# A minibinder against the ATPase subunit of a glycine betaine/L-proline ABC transporter

The starting design was a 66-residue minibinder directed at the glycine betaine/L-proline ABC transporter ATPase subunit from Enterobacteriaceae. All structures and binding outcomes described here were computed, and none came from an experiment.

Target sequence: MQAGDVTDQQPTITVQRSTPLQEAFATMDDNDMRSVTVVDEDGKPLGFVKRREARGATGRCEEMLHTFKVTGKAEENLRVVLSKLYEHNTVWMPIVDEEGRYSGEISQDYIADYLSSGRTRRRLNP

Starting binder: QDEDDIEFFEYLVEIIFEFLEDGLDKRFIMSFMKKVVKKYAKRGGLNPKLKKKILKALQEVIDENQ

In silico complex, binder last:
Amino acid sequence: MQAGDVTDQQPTITVQRSTPLQEAFATMDDNDMRSVTVVDEDGKPLGFVKRREARGATGRCEEMLHTFKVTGKAEENLRVVLSKLYEHNTVWMPIVDEEGRYSGEISQDYIADYLSSGRTRRRLNP
Amino acid sequence: QDEDDIEFFEYLVEIIFEFLEDGLDKRFIMSFMKKVVKKYAKRGGLNPKLKKKILKALQEVIDENQ
């Protein structure tokens, strides 16, 4: 099982580096998100903005970026993903495709949801 | 059904062994497994007594294979 199997089941919502912080806040508020990933023109993740900090803020998202502690790849095994989350003391991280484009986020909770479904559509992977 | 619950338990044990081989902290592994079991139970799986027995068995597997 790979990170991409989990991220494919989640909506992907991002904002651009030039997006006004008030617009990013509205996006997070409308979607009940605590943070939102900020991408560049090529769709590559630059960092994220927190909802609380974007509230009433002026300027663009690139001015209030938080950096990711760690990034995962869609082809990485879920065990590797969990190890990364643990080792970097973070609850979530962005997932990128082969071109480095943001393809979603993953968390312990999303992985637990996936595993608890009891459904495997593929053969057991080593 | 009972067969699904057994398969689920065996699947979690496999994951535990892989986590231990990777050197993940035992407390982290157990905490994560509790989360998975709780979500599985909410989907109409385990009764509370069976849930408790499964969690205890998972903890024992983790403790015995350090």

The binder engaged the target through two helices and the loop between them. In its first helix, Tyr11 and Ile15 lay against target Leu115, Phe19 met Arg79 and Leu82, and Glu18 formed a salt bridge with Arg79. Loop residues Leu24 and Asp25 rested on target Ser83 and Tyr86, respectively. In the second helix, Phe28, Phe32, Lys35 and Val36 covered a largely nonpolar surface including target Leu82, Ile111, Ala112 and Leu115. Farther along, binder Lys39 and Arg43 formed salt bridges with the acidic patch of target Asp109 and Asp113.

## The loop and its flanking helices

With F8H/D25L, the binder was predicted to bind far less tightly than the starting design. Binder Phe8 had only grazed target Leu115 and Ser116 from the first helix, while Asp25 had rested on Tyr86. The variant could not be placed reliably, and those modest contacts did not explain so large a loss.

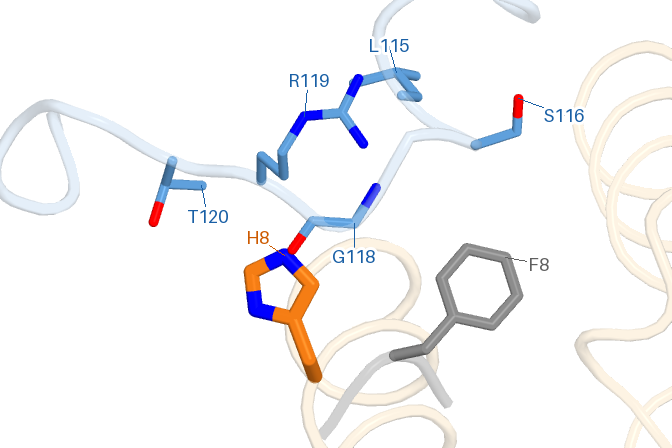
F8H, with the variant laid onto the earlier design's pose near target Leu115 and Ser116; close-ups show old side chains in gray, new ones in orange and target residues in blue. In every panel, a dashed line is a polar contact in that particular model; only those that persist from model to model count as bonds in the text.

Variant F19S/L24Y/R43G was classed as strongly affinity-lowering in the prediction. Its binding mode was uncertain. Serine removed the ring that had covered target Arg79 and Leu82, tyrosine added bulk beside Ser83, and glycine removed the side chain bonded to Asp113 and Ser116. Any of these could have contributed.

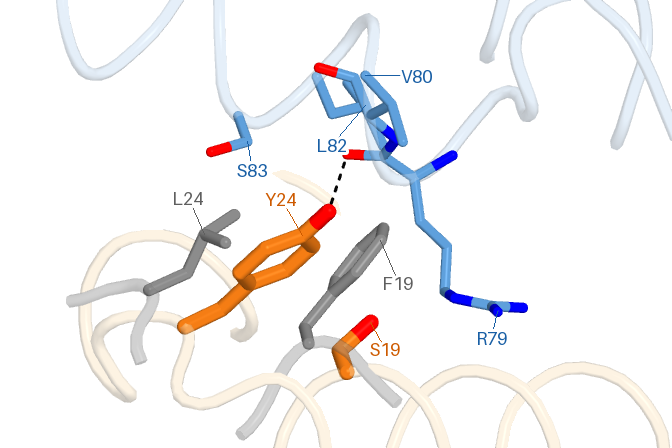
L24Y and F19S near target Arg79, Val80, Leu82 and Ser83.

In a word, the computed outcome of F8Y/L24F/R43K was worse. Binder Tyr8 hydrogen-bonded to the backbone of target Leu115, Phe24 reached beyond Ser83 to Leu82 and Tyr86, and Lys43 retained the Asp113 salt bridge. However, binder Asp25 left Tyr86, and Lys43 lacked arginine's packing against Ser116 and Ser117. These losses may have outweighed the additions.

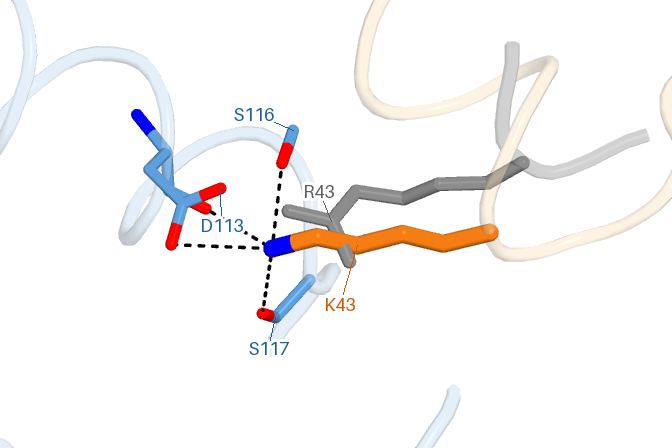
R43K beside target Asp113, Ser116 and Ser117.

The model suggested that E18Y/L24W left affinity lower. Binder Tyr18 still lay against target Arg79 but, being uncharged, could not keep the salt bridge. Trp24 spread over target Leu82, Ser83 and Tyr86, and binder Asp25 again lost Tyr86, so a large ring in the loop may have gained contact at its neighbour's expense.

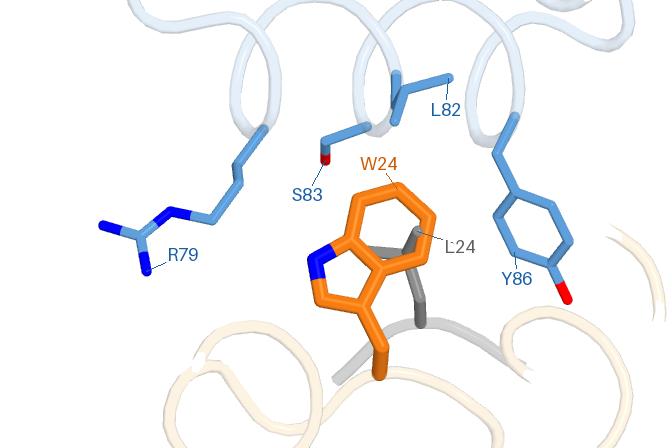
L24W with target Arg79, Leu82, Ser83 and Tyr86.

## The Ala112 surface and the Arg79 edge

With L24I/K39R/Y40F, the binder was expected to bind less tightly. The edits introduced a β-branched residue beside target Ser83, a bulkier cation at Asp109 and Asp113, and a ring lacking its hydroxyl beside Ser116. Although each was chemically conservative, no dependable pose emerged to show which mattered.

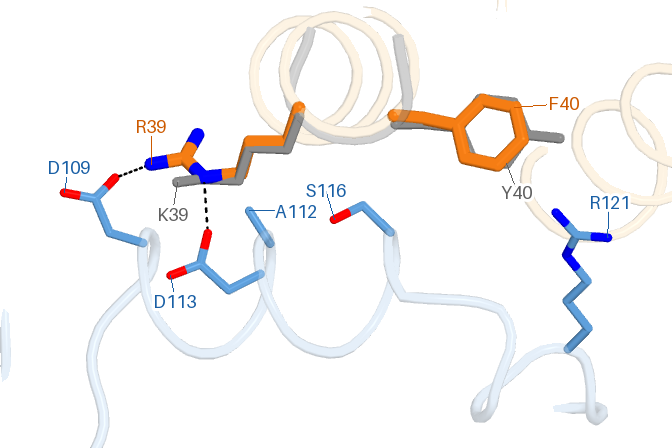
K39R and Y40F near target Asp109, Ala112, Asp113, Ser116 and Arg121.

Variant D22G/K35L was predicted to be affinity-enhancing and became the best design so far. Binder position 22, at the end of the first helix, made only glancing contact with target Arg79 before and after. In the second helix, Leu35 covered target Gln108 and Ala112 as lysine had, plausibly suiting the alanine methyl better without a charge to solvate. Binder Tyr11 also gained contact with target Thr120 and Leu124, and Lys39 settled against Asp109. Neither edit was tested alone.

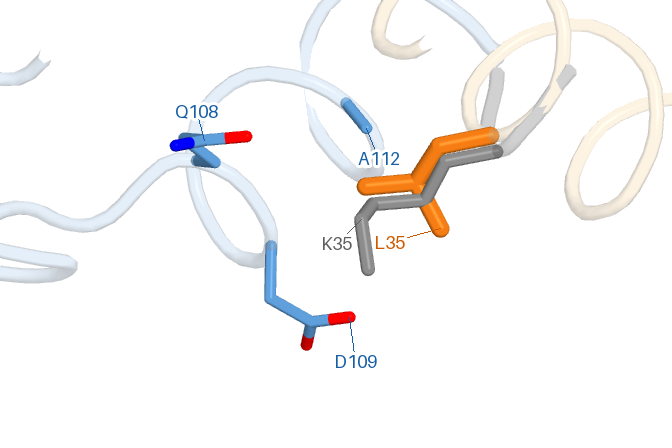
K35L against target Gln108, Asp109 and Ala112.

The prediction for E18K/G22L was, in short, worse than for the D22G/K35L design. Binder Glu18 and Gly22 had scarcely reached target Arg79 in that design, whereas both replacements lay against it and Lys18 also touched Leu124. The added contact may have been offset by placing a cation beside arginine, or by losing glycine's backbone freedom at the helix end.

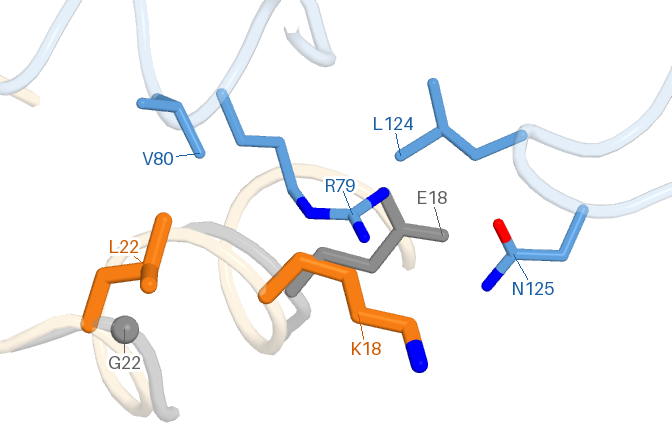
E18K and G22L near target Arg79, Val80, Leu124 and Asn125.

## The acidic patch and the nonpolar centre

L24F/R43N appeared to leave computed affinity far lower. Binder Phe24 touched target Arg79, Leu82 and Ser83, while Asp25 once more lost Tyr86. The short, neutral Asn43 only brushed target Ser116, giving up arginine's hydrogen bonds and its Asp113 salt bridge. Losing that polar anchor was a likely contributor.

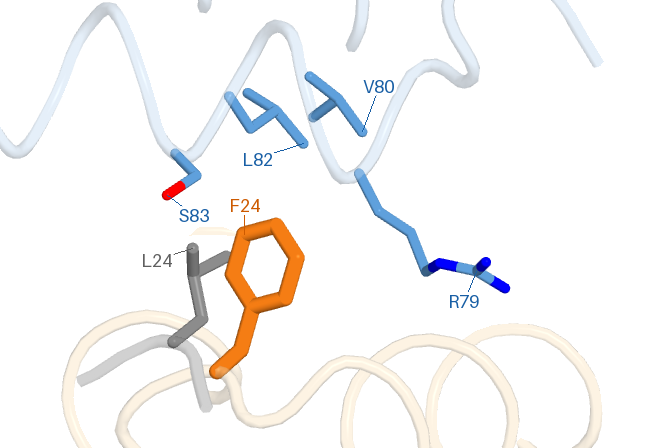
L24F near target Arg79, Val80, Leu82 and Ser83.

With F32Y/K39R, predicted binding was much weaker. Binder Phe32 had sat among target Leu82, Gln108, Ile111, Ala112 and Leu115, where an added hydroxyl might lack room or a bonding partner. Arginine may also have fitted the acidic patch less well than Lys39. Without a reliable pose, both explanations remained tentative.

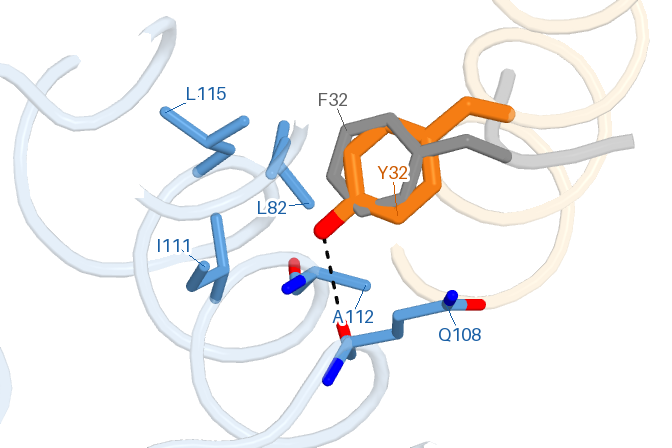
F32Y among target Leu82, Gln108, Ile111, Ala112 and Leu115.

Variant L24F/K39I/Y40L was modelled as severely affinity-lowering. It too had no well-defined placement. Isoleucine could not reproduce the salt bridges from binder Lys39 to target Asp109 and Asp113, a plausible cost. The variant also put a ring back in the loop and replaced Tyr40, which had been leaning on target Arg121.

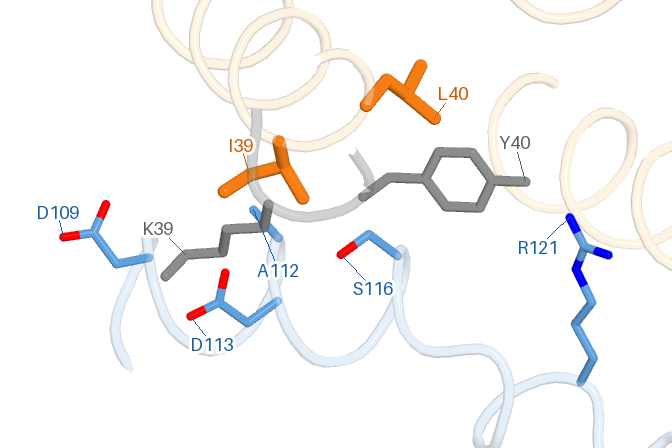
K39I and Y40L near target Asp109, Ala112, Asp113, Ser116 and Arg121.

## The Leu115 flank and the Tyr86 rim

Summed up in a word, E7A/Y11F/L24M was better in the prediction, and it became the best design so far. Binder position 7 had no persistent target contact with either side chain. Phe11 stayed on target Leu115 and met Met1, giving up tyrosine's contacts with Thr120 and Leu124, including the Thr120 hydrogen bond. Met24 lay along target Arg79, whereas leucine had touched Ser83. A flexible, unbranched chain may have suited arginine's aliphatic stem, although the contacts did not clearly explain the gain.

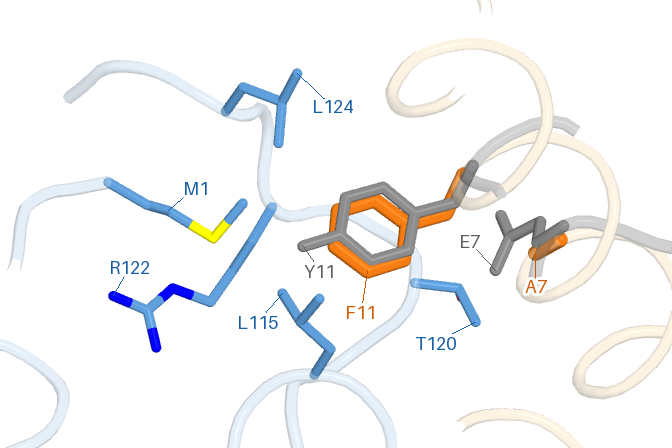
Y11F and E7A near target Met1, Leu115, Thr120, Arg122 and Leu124.

F8Q/F28H seemed to leave predicted affinity about where it was, and was not carried forward. Binder Gln8 hydrogen-bonded to target Arg121 and the Leu115 backbone. His28 kept phenylalanine's contact with target Tyr86 but not those with Leu82 and Gln108. Meanwhile, binder Met24 extended onto Leu82 and Tyr86, the Gly22 backbone bonded to Arg79, and Lys39 lost its packing on Asp109. Gains and losses may have cancelled.

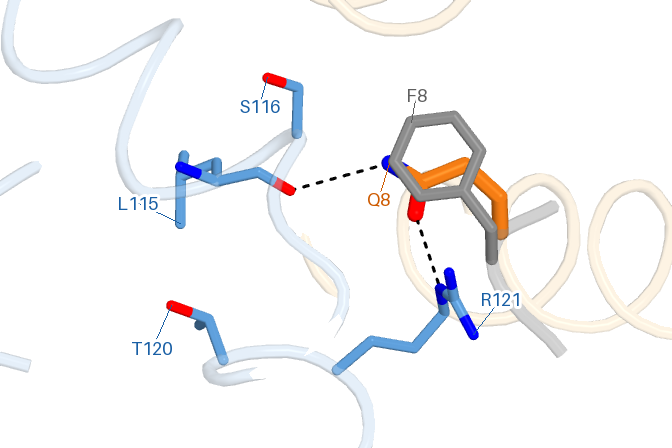
F8Q beside target Leu115, Ser116, Thr120 and Arg121.

With D25K/Y40W, the binder was predicted to bind about as tightly, and the best design so far was retained. Binder Lys25 traded the Tyr86 contact for a salt bridge with target Glu87, while Trp40 found no lasting partner. Binder Phe8, Gly22 and Met24 gained contacts, but Phe28 left target Leu82 and Gln108, and Val36 left Leu115. The new charge pair thus came with no evident net benefit.

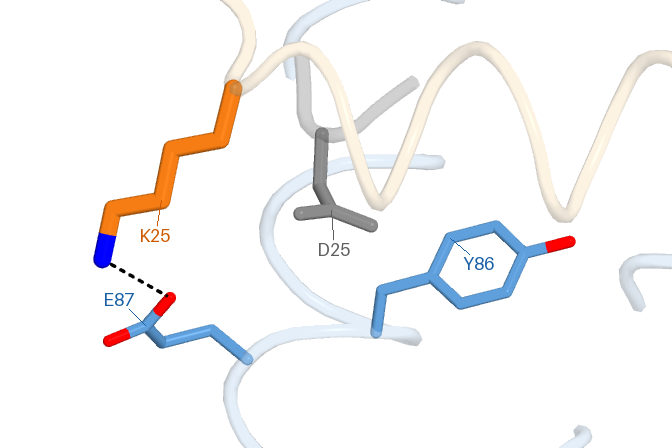
D25K beside target Tyr86 and Glu87.

## The face of the second helix

Variant E18Q/K39H/Y40Q was computed to be affinity-lowering. Binder positions 18 and 40 remained at the fringe of target Arg79 and Ser116, respectively. His39 hydrogen-bonded to target Asp109 and Asp113, but histidine is mostly neutral, and the loss of lysine's salt bridges was the likeliest explanation.

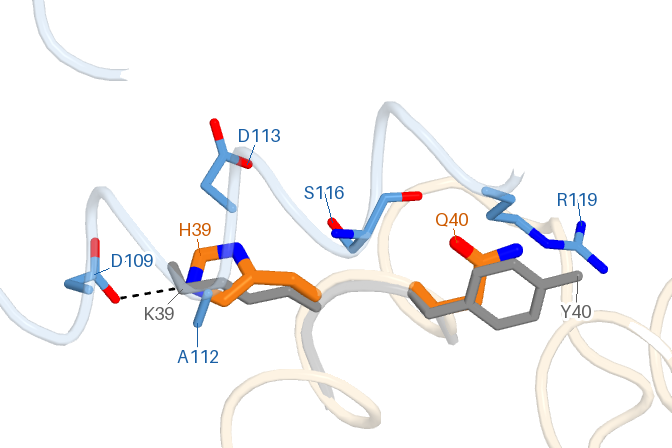
K39H and Y40Q near target Asp109, Ala112, Asp113, Ser116 and Arg119.

The modelled verdict on M24Q/R43L was far worse. Binder Gln24 exchanged methionine's contact with target Arg79 for a hydrogen bond to Ser83. Leu43 hardly reached target Ser116 and could offer Asp113 neither charge nor hydrogen bonds, and a new contact between binder Tyr40 and target Arg121 did not compensate. The result again suggested a need for a long, basic side chain at position 43.

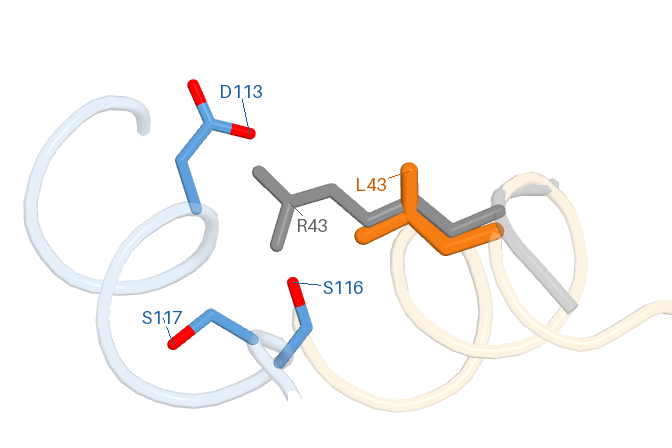
R43L near target Asp113, Ser116 and Ser117.

It would seem from the prediction that F28H/F32I left affinity higher, and both edits were kept. Binder His28 touched only target Tyr86, and Ile32 met Leu82 and Gln108, relinquishing phenylalanine's contacts with Ile111, Ala112 and Leu115. As in F8Q/F28H, binder Met24 spread onto Leu82 and Tyr86, and the Gly22 backbone bonded to Arg79. Smaller side chains may have let the loop seat more closely. The earlier neutral result with F28H pointed toward F32I, but did not isolate it because position 8 also differed.

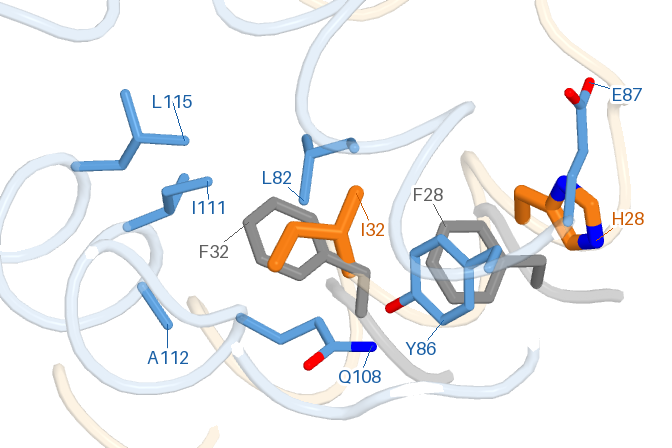
F32I and F28H among target Leu82, Tyr86, Glu87, Gln108, Ile111, Ala112 and Leu115.

## The resulting interface

The best design overall carried E7A/Y11F/D22G/L24M/F28H/F32I/K35L. It had a confidently modelled interface and was predicted to bind far better than the starting design.

Final binder: QDEDDIAFFEFLVEIIFEFLEGGMDKRHIMSIMKLVVKKYAKRGGLNPKLKKKILKALQEVIDENQ

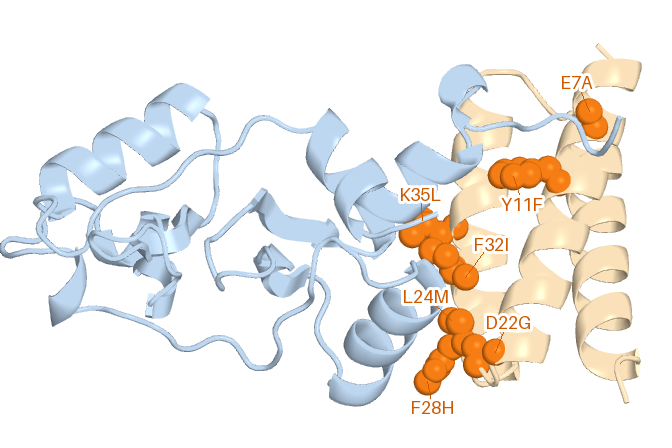
The whole final complex, with the target in pale blue, the binder in pale orange and side chains that differ from the start as orange spheres.

Although edits were always tested in combination, the predictions favored nonpolar cover for the target's two helices: binder Phe11 and Ile15 on Leu115, Phe19 on Leu78, Arg79 and Leu82, and aliphatic Ile32, Leu35 and Val36 across Leu82, Gln108, Ala112 and Leu115. Around the loop, they favored Gly22 with its backbone bonded to target Arg79, a flexible Met24 spanning Arg79, Leu82 and Tyr86, and a compact His28 beside Tyr86.

At the acidic patch, the predictions favored binder Lys39, paired with target Asp109 and Asp113, and Arg43, although the latter retained only its Ser116 hydrogen bond in the final model. Every variant that replaced either residue fared worse, even when the charge was kept. The predictions also argued against aromatic residues at binder position 24 and, more tentatively, against serine at 19, tyrosine at 32 and lysine at 18. Additional polar contacts at the rim brought no clear predicted gain.